# A nanobody against a bacterial activator domain

A phenylalanine sits in a short loop between helices, with an aspartate and an arginine close by. It marks our site on a transcriptional activator domain-containing protein from Rhizocola hellebori.

Target sequence: MDAEELGHALASNFHDDLLPELADEDWLCNEAEWFRQLRLHALESLSERLTHAGWFGAAVDVAMRAVRVDPFRESAHQTLIQAYLAEGNQLAAQRQYQSYRDILHREMGLQPTDRLTQLLAAA

Starting nanobody: QVQLVESGGGLVQAGGSLRLSCAASGSDIRYNYVGWYRQAPGKERELVAAIYGDGQINYADSVKGRFTISRDNAKNTVYLQMNSLKPEDTAVYYCNFMRFGGGGGAGDRIRYWGKGTPVTVSS

Backbone model:
């Protein structure tokens, strides 16, 4: 199954939450976390493949789903920023970085790694 | 239910080393944020080091080069190796684990705290 097919299956078959009413049971919490990680990896991989194929709108949409699943995950924001940059949308890429920086600082007291600022500078 | 057990604290002379452990149960550490915080008497709790689900690692400036955060996924345990300890490092050290509560969105996060492990660095 290629990345497009995998991304469609995961986007279609996985909701934002797997059985949200049962998410706090120990065994279901572990399975839900596993599926969430699988979903995140698939969404990022799909967005990267769509970006390379020149399907920038779809790449952005898929990366935005990854960001919504985990707003603190730097690789999800990196994937979205890369899709914007490949599309030539420098302003959206910069706005996405600032949004991530602001939420990360406010909620966790952290800063993004230099990887993101280097990505923006190289474009 | 996520439970966190810190260990490894104690009394040590300046220049010495300690290794703190945070053993987690009820959730998988490799998918989630785990941070070490510390609180000295009369001070606010502050982030020391964090490791995130995709391997992103951040340190407070005051500990860079002296402290190393790592994880052992097989033991579901996060470590903080503290070298070249200074009296200013004296604090109670807390493990913090954060995951999403299953509802989606940035505001649906659950934080778990350990009971803390005291570290005293004497001159």
């Amino acid at each position: 199954m290629d990345a497009e097919e995998l991304g469609h299956a995961l986007a279609s078959n996985f909701h934002d939450d797997l059985l949200p009413e049962l998410a706090d049971e120990d065994w279901l919490c572990n399975e839900a976390e596993w599926f969430r990680q699988l979903r995140l990896h698939a969404l990022e991989s799909l967005s990267e493949r769509l970006t390379h194929a020149g399907w920038f709108g779809a790449a952005v949409d898929v990366a935005m789903r990854a960001v919504r699943v985990d707003p603190f995950r730097e690789s999800a924001h990196q994937t979205l920023i890369q899709a914007y940059l490949a599309e030539g949308n420098q302003l959206a890429a910069q706005r996405q970085y600032q949004s991530y920086r602001d939420i990360l600082h406010r909620e966790m007291g952290l800063q993004p790694t230099d990887r993101l600022t280097q990505l923006l500078a190289a474009a | 239910q996520v439970q966190l057990v810190e260990s490894g604290g104690g009394l040590v002379q300046a220049g010495g080393s300690l290794r703190l452990s945070c053993a987690a149960s009820g959730s998988d550490i490799r998918y989630n944020y785990v941070g070490w915080y510390r609180q000295a008497p009369g001070k606010e709790r502050e982030l020391v080091a964090a490791i995130y689900g995709d391997g992103q690692i951040n340190y407070a400036d005051s500990v860079k080069g002296r402290f190393t955060i790592s994880r052992d996924n097989a033991k579901n345990t996060v470590y903080l190796q503290m070298n070249s300890l200074k009296p200013e490092d004296t604090a109670v050290y807390y493990c913090n684990f954060m995951r999403f509560g299953g509802g989606g969105g940035a505001g649906d996060r659950i934080r778990y705290w350990g009971k803390g492990t005291p570290v005293t660095v004497s001159s």

Every structure and binding effect here is a model prediction, and none should be taken as an experimental finding. Numbering is sequential along each chain rather than by an antibody scheme. Edits are always to the binder, and each design is built on and compared with the best design so far, initially the starting nanobody, which has no reliable pose.

## The CDR loops and the target's Phe72

Problem: What does R109Y do in CDR3?

Solution: It makes a better predicted binder and is kept. A defined complex appears, with Tyr109 against the target's Phe72 and hydrogen-bonded to its Glu107. An aromatic neighbour plausibly suits Phe72 better than a flexible, charged arginine.

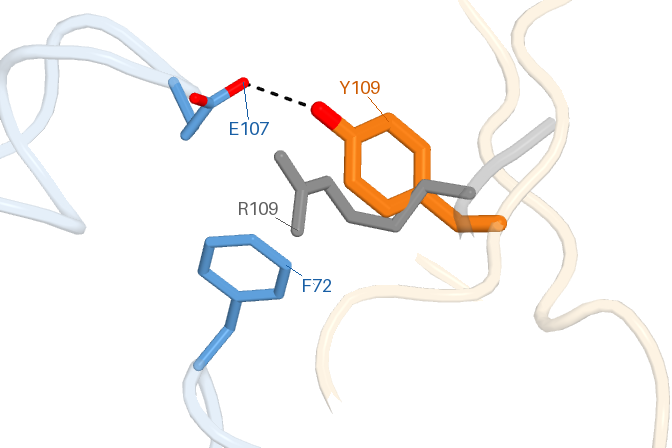
R109Y beside Phe72 and Glu107, with the old side chain gray, the new one orange and target residues blue. Dashes in these pictures mark polar contacts in a single prediction; the description keeps to bonds found in a majority of the models.

Problem: How does Y31N/Q56Y/R99Y/R111L, spanning all three CDRs, fare?

Solution: This is a poorer predicted binder, with no dependable pose. Tyr31 had rested on the target's Glu33, Trp34 and Gln37, and Arg99 on Cys29 and Glu33. Arg111 had bonded to Glu107's backbone, while Gln56 only grazed the target. Losing a ring and positive charge near glutamates could both hurt.

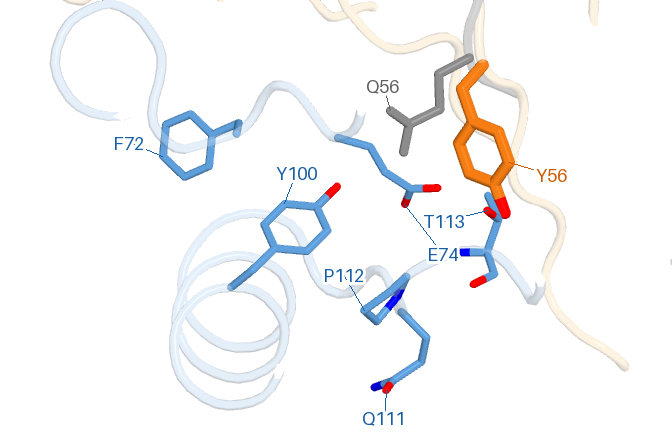
Q56Y, laid onto the earlier pose, near target Glu74, Tyr100 and Thr113.

Problem: What about Y33H alone, in CDR1?

Solution: The result is a poorer predicted binder, and the pose becomes uncertain. Tyr33 had leaned on the target's Met108, a contact the smaller, more polar ring may not sustain in this setting.

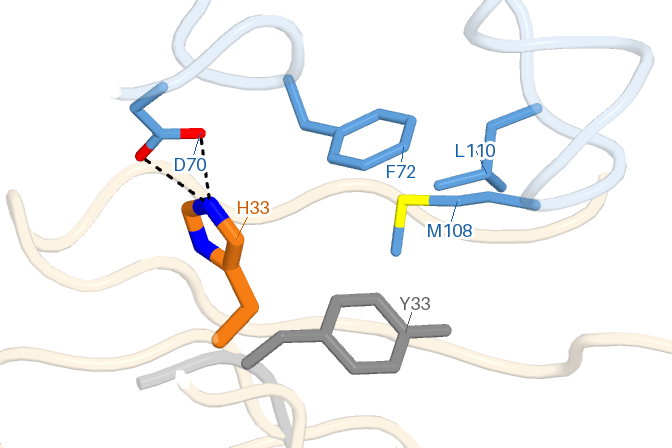
Y33H with target Asp70, Phe72, Met108 and Leu110.

Problem: What happens with Y52R/R111K, in CDR2 and CDR3?

Solution: It is a comparable predicted binder and is not kept. Tyr52 touched the target's Asp70, Phe72 and Arg73. Arg52 instead forms a salt bridge with Glu74, bonds to Tyr100 and lies along Leu104 and Leu110. Lys111 keeps its backbone bond to target Glu107 and adds a salt bridge. Gains and losses may cancel.

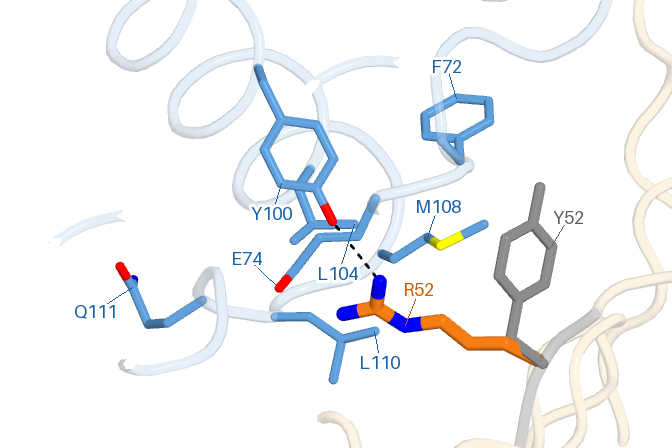
Y52R among target Phe72, Glu74, Tyr100, Leu104 and Leu110.

Problem: How does Y33R/G103A/G105L/Y109G compare?

Solution: It is a far poorer predicted binder, without a trustworthy pose. The replaced CDR3 glycines had little target contact, so likelier causes are losing Tyr33 from the target's Met108 and Tyr109 from its Phe72.

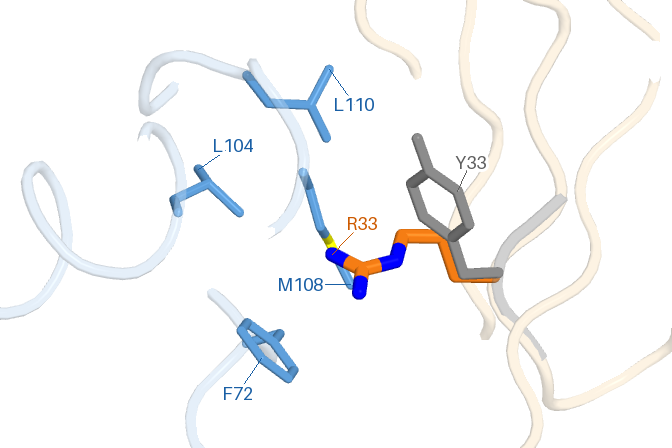
Y33R, laid onto the earlier pose, near target Phe72, Met108 and Leu110.

Problem: And Y33N/N58L/R99H/G104T?

Solution: A far poorer predicted binder results, again with no settled pose. Tyr33, Asn58 and Arg99 had met the target at Met108, Leu110 and Cys29/Glu33 respectively, while Gly104 only brushed Asp17. Disturbing such scattered supports together leaves the cause unclear.

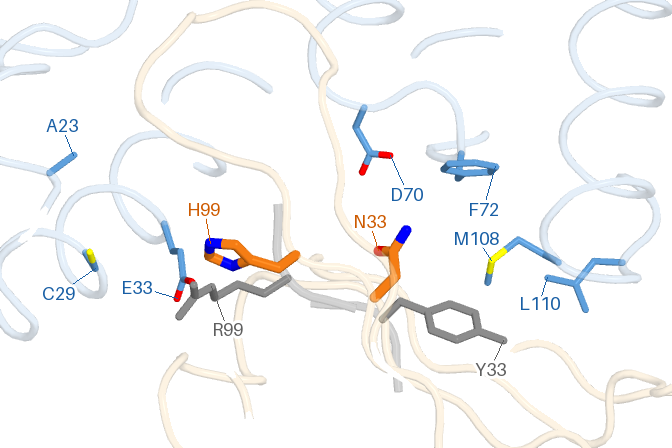
R99H and Y33N with target Cys29, Glu33, Phe72 and Met108.

## The loop from Asp70 to Arg73 and its neighbours

Problem: What does Y33H/Y52R/Q56E do across CDR1 and CDR2?

Solution: It gives a better predicted binder and is carried forward. His33 moves from the target's Met108 to Asp70 and Phe72, hydrogen-bonding to the aspartate. Arg52 again reaches Glu74, Tyr100, Leu104 and Leu110. Glu56 rests on Thr113, though close to Glu74's like charge. The binder's Asp54 also engages target residues 73 to 75.

Histidine may work here because it inherits the place at Asp70 that Tyr52 vacates, although Glu56's share cannot be separated out.

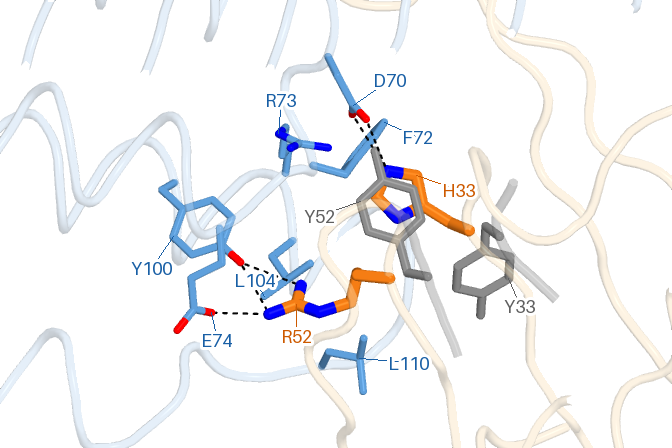
Y52R and Y33H with target Asp70, Phe72, Glu74 and Tyr100.

Problem: What comes of F100I/Y109F in CDR3?

Solution: This better predicted binder becomes the best design so far. Ile100 keeps the old ring's contacts with target Arg36, Asp70 and Phe72, gives up Pro71 and gains a backbone bond to Arg36. Phe109 lies against Phe72 and Glu107, which suggests that tyrosine's hydroxyl bond is dispensable.

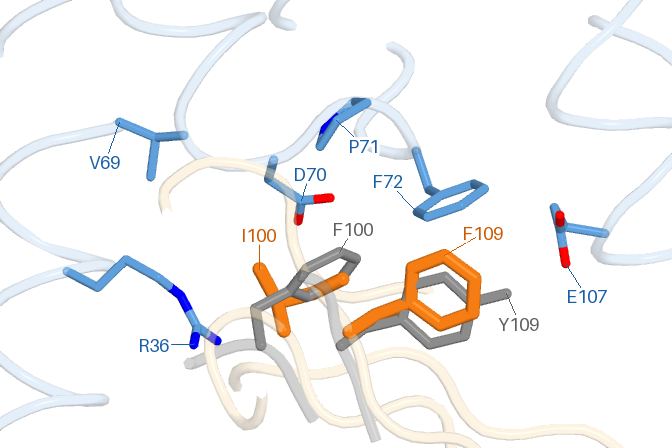
F100I and Y109F around target Arg36, Phe72 and Glu107.

Problem: What does lengthening a CDR2 side chain with D54E do?

Solution: The design is a poorer predicted binder. Glu54 still meets the target's Arg73 and Glu74 backbone, but loses Asp54's bonds to Ser75. Neighbouring Gly53 also lets go of target Gln37. The shorter acid seems to fit this spot more closely.

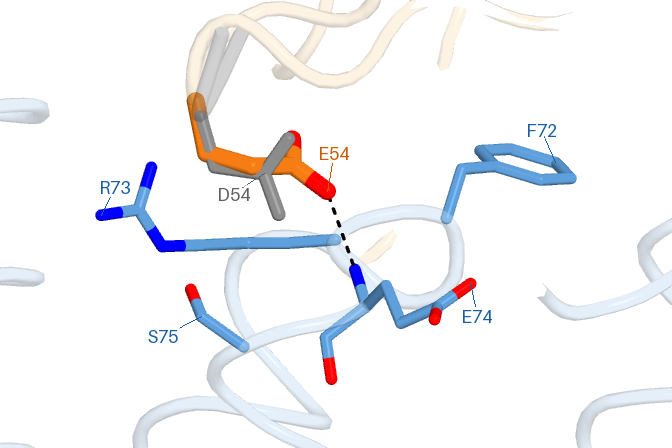
D54E beside target Arg73, Glu74 and Ser75.

## The helix around Glu33 and the wider interface

Problem: How does S27T/R30Q/G53N fare, in CDR1 and CDR2?

Solution: It is a far poorer predicted binder. Thr27 preserves a bond to the target's Glu33, and Arg30 had only slight contact to lose. Asn53 bonds to Asp70 in place of glycine's backbone link to Gln37, while CDR1 loses bonds to Glu33 and Arg36. A side chain at 53 may push the loops out of position.

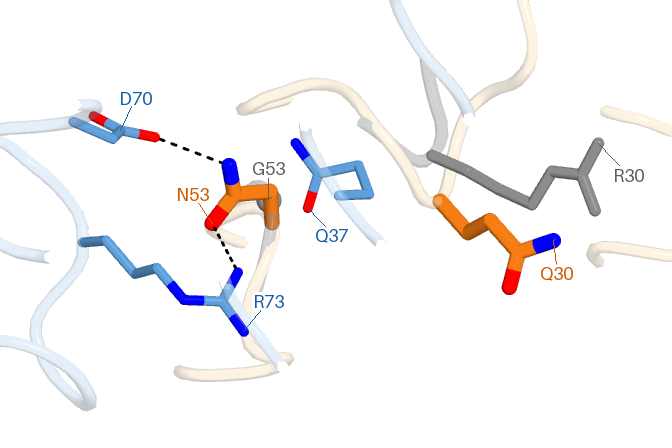
G53N and R30Q with target Gln37, Asp70 and Arg73.

Problem: What about D28S/I100L/F109A?

Solution: Here too we get a far poorer predicted binder. Ser28 loses the backbone bond to target Glu33. Leu100 keeps its packing but drops the bond to Arg36, and Ala109 scarcely reaches Phe72. Uncovering that ring is a plausible cause, though not an isolated one.

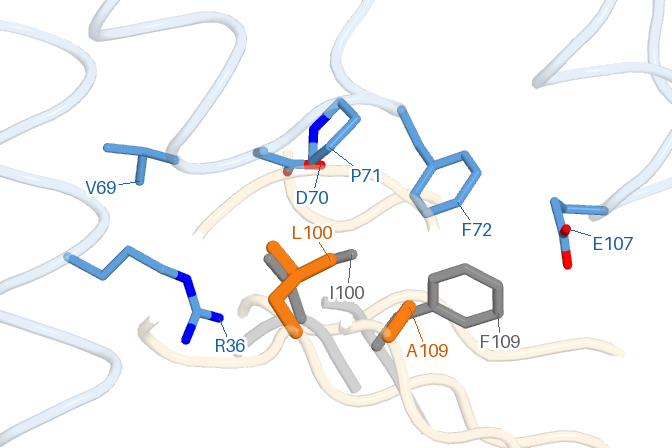
I100L and F109A around target Arg36, Phe72 and Glu107.

Problem: Does I29V in CDR1 matter?

Solution: It yields a better predicted binder and is kept. Neither side chain touches the target consistently, so the contacts do not explain the gain.

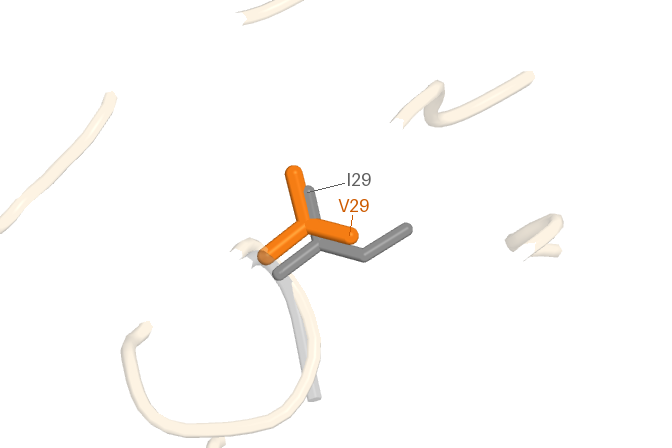
I29V, with no target residue close enough to draw.

Problem: What does D28S/M98L/G103L/R111K do?

Solution: The design is a better predicted binder, and all four edits carry forward. Leu103 adds a hydrophobic contact with the target's Ala32, and His33 now reaches Met108 as well. The rest preserve their predecessors' contacts: Ser28 with Glu33, Leu98 with Phe72 and Met108, and Lys111 with Glu107. The added packing may account for the gain.

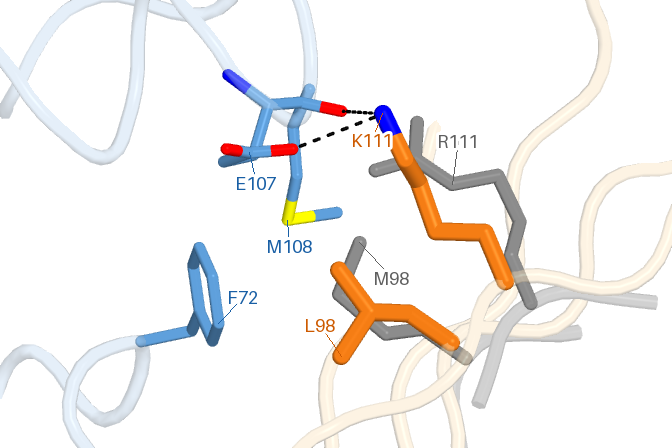
M98L and R111K with target Phe72, Glu107 and Met108.

Problem: How does R30K/Y31F/R99I/F109V compare?

Solution: A far poorer predicted binder emerges. Lys30 stays clear of the target, and Phe31 keeps tyrosine's packing while its backbone bond shifts from Arg36 to Gln37. Ile99 cannot make arginine's salt bridge to Glu33, and Val109 touches Phe72 but misses Glu107. Those last losses look the likeliest causes.

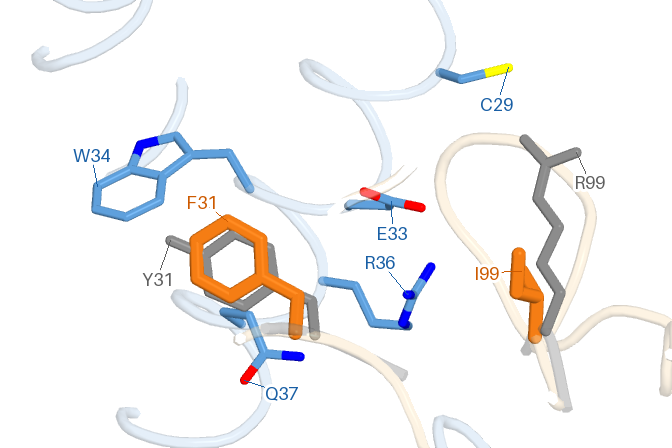
Y31F and R99I along target Glu33, Trp34, Arg36 and Gln37.

Problem: What happens with D54E/A106P/F109Y?

Solution: It is about as good a predicted binder and is not adopted. Glu54 again loses the target's Ser75, Pro106 skims Arg68 as alanine did, and Tyr109 restores a hydrogen bond to Glu107. Since D54E alone was unfavourable, its companions may compensate.

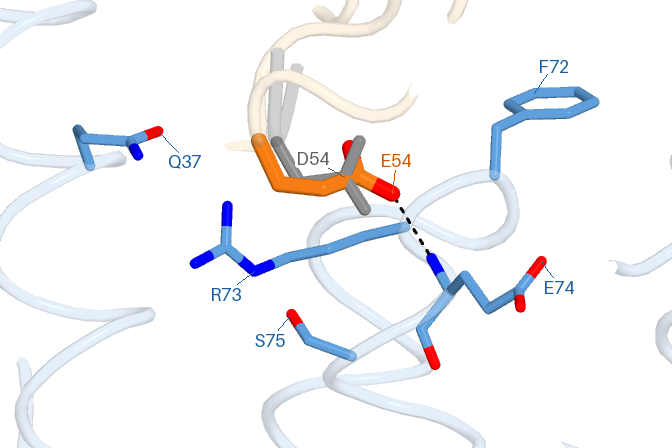
D54E near target Gln37, Arg73, Glu74 and Ser75.

## What this target wants

The best design overall comes from the D28S/M98L/G103L/R111K step. It is a far better predicted binder than the start, with a confidently modelled interface.

Final nanobody: QVQLVESGGGLVQAGGSLRLSCAASGSSVRYNHVGWYRQAPGKERELVAAIRGDGEINYADSVKGRFTISRDNAKNTVYLQMNSLKPEDTAVYYCNFLRIGGLGGAGDFIKYWGKGTPVTVSS

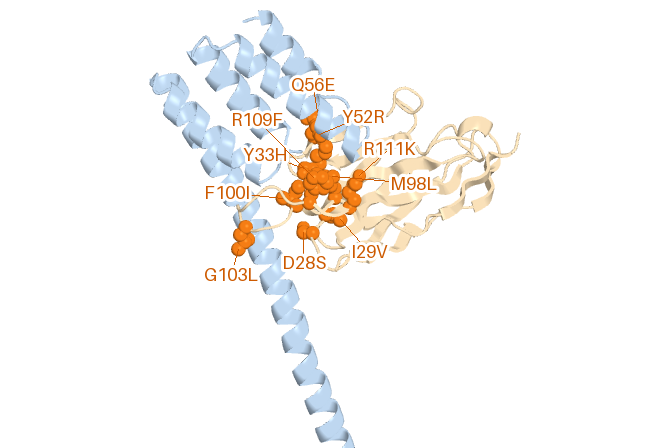
The final complex, with the target pale blue, the binder pale orange and side chains that differ from the start as orange spheres.

The predictions favor surrounding the target's Phe72 with an aromatic ring at binder position 109 and aliphatic side chains at 98 and 100. Beside this core, framework Tyr37 and Leu47 cover the target's Met108 and Leu110.

Around the rim, they favor positive side chains facing target glutamates: Arg52 at Glu74, Arg99 at Glu33, and lysine or arginine at 111 by Glu107. The binder's His33 suits target Asp70 when accompanied by Arg52 and Glu56. Its Tyr31 lies along the Trp34 helix, and its short Asp54 holds the target backbone at Glu74 and Ser75.

The models disfavor replacing Tyr33 alone with histidine, or lengthening Asp54 alone. On the weaker evidence of combined edits, they also argue against shrinking residue 109, removing the charge at 99 or giving Gly53 a side chain.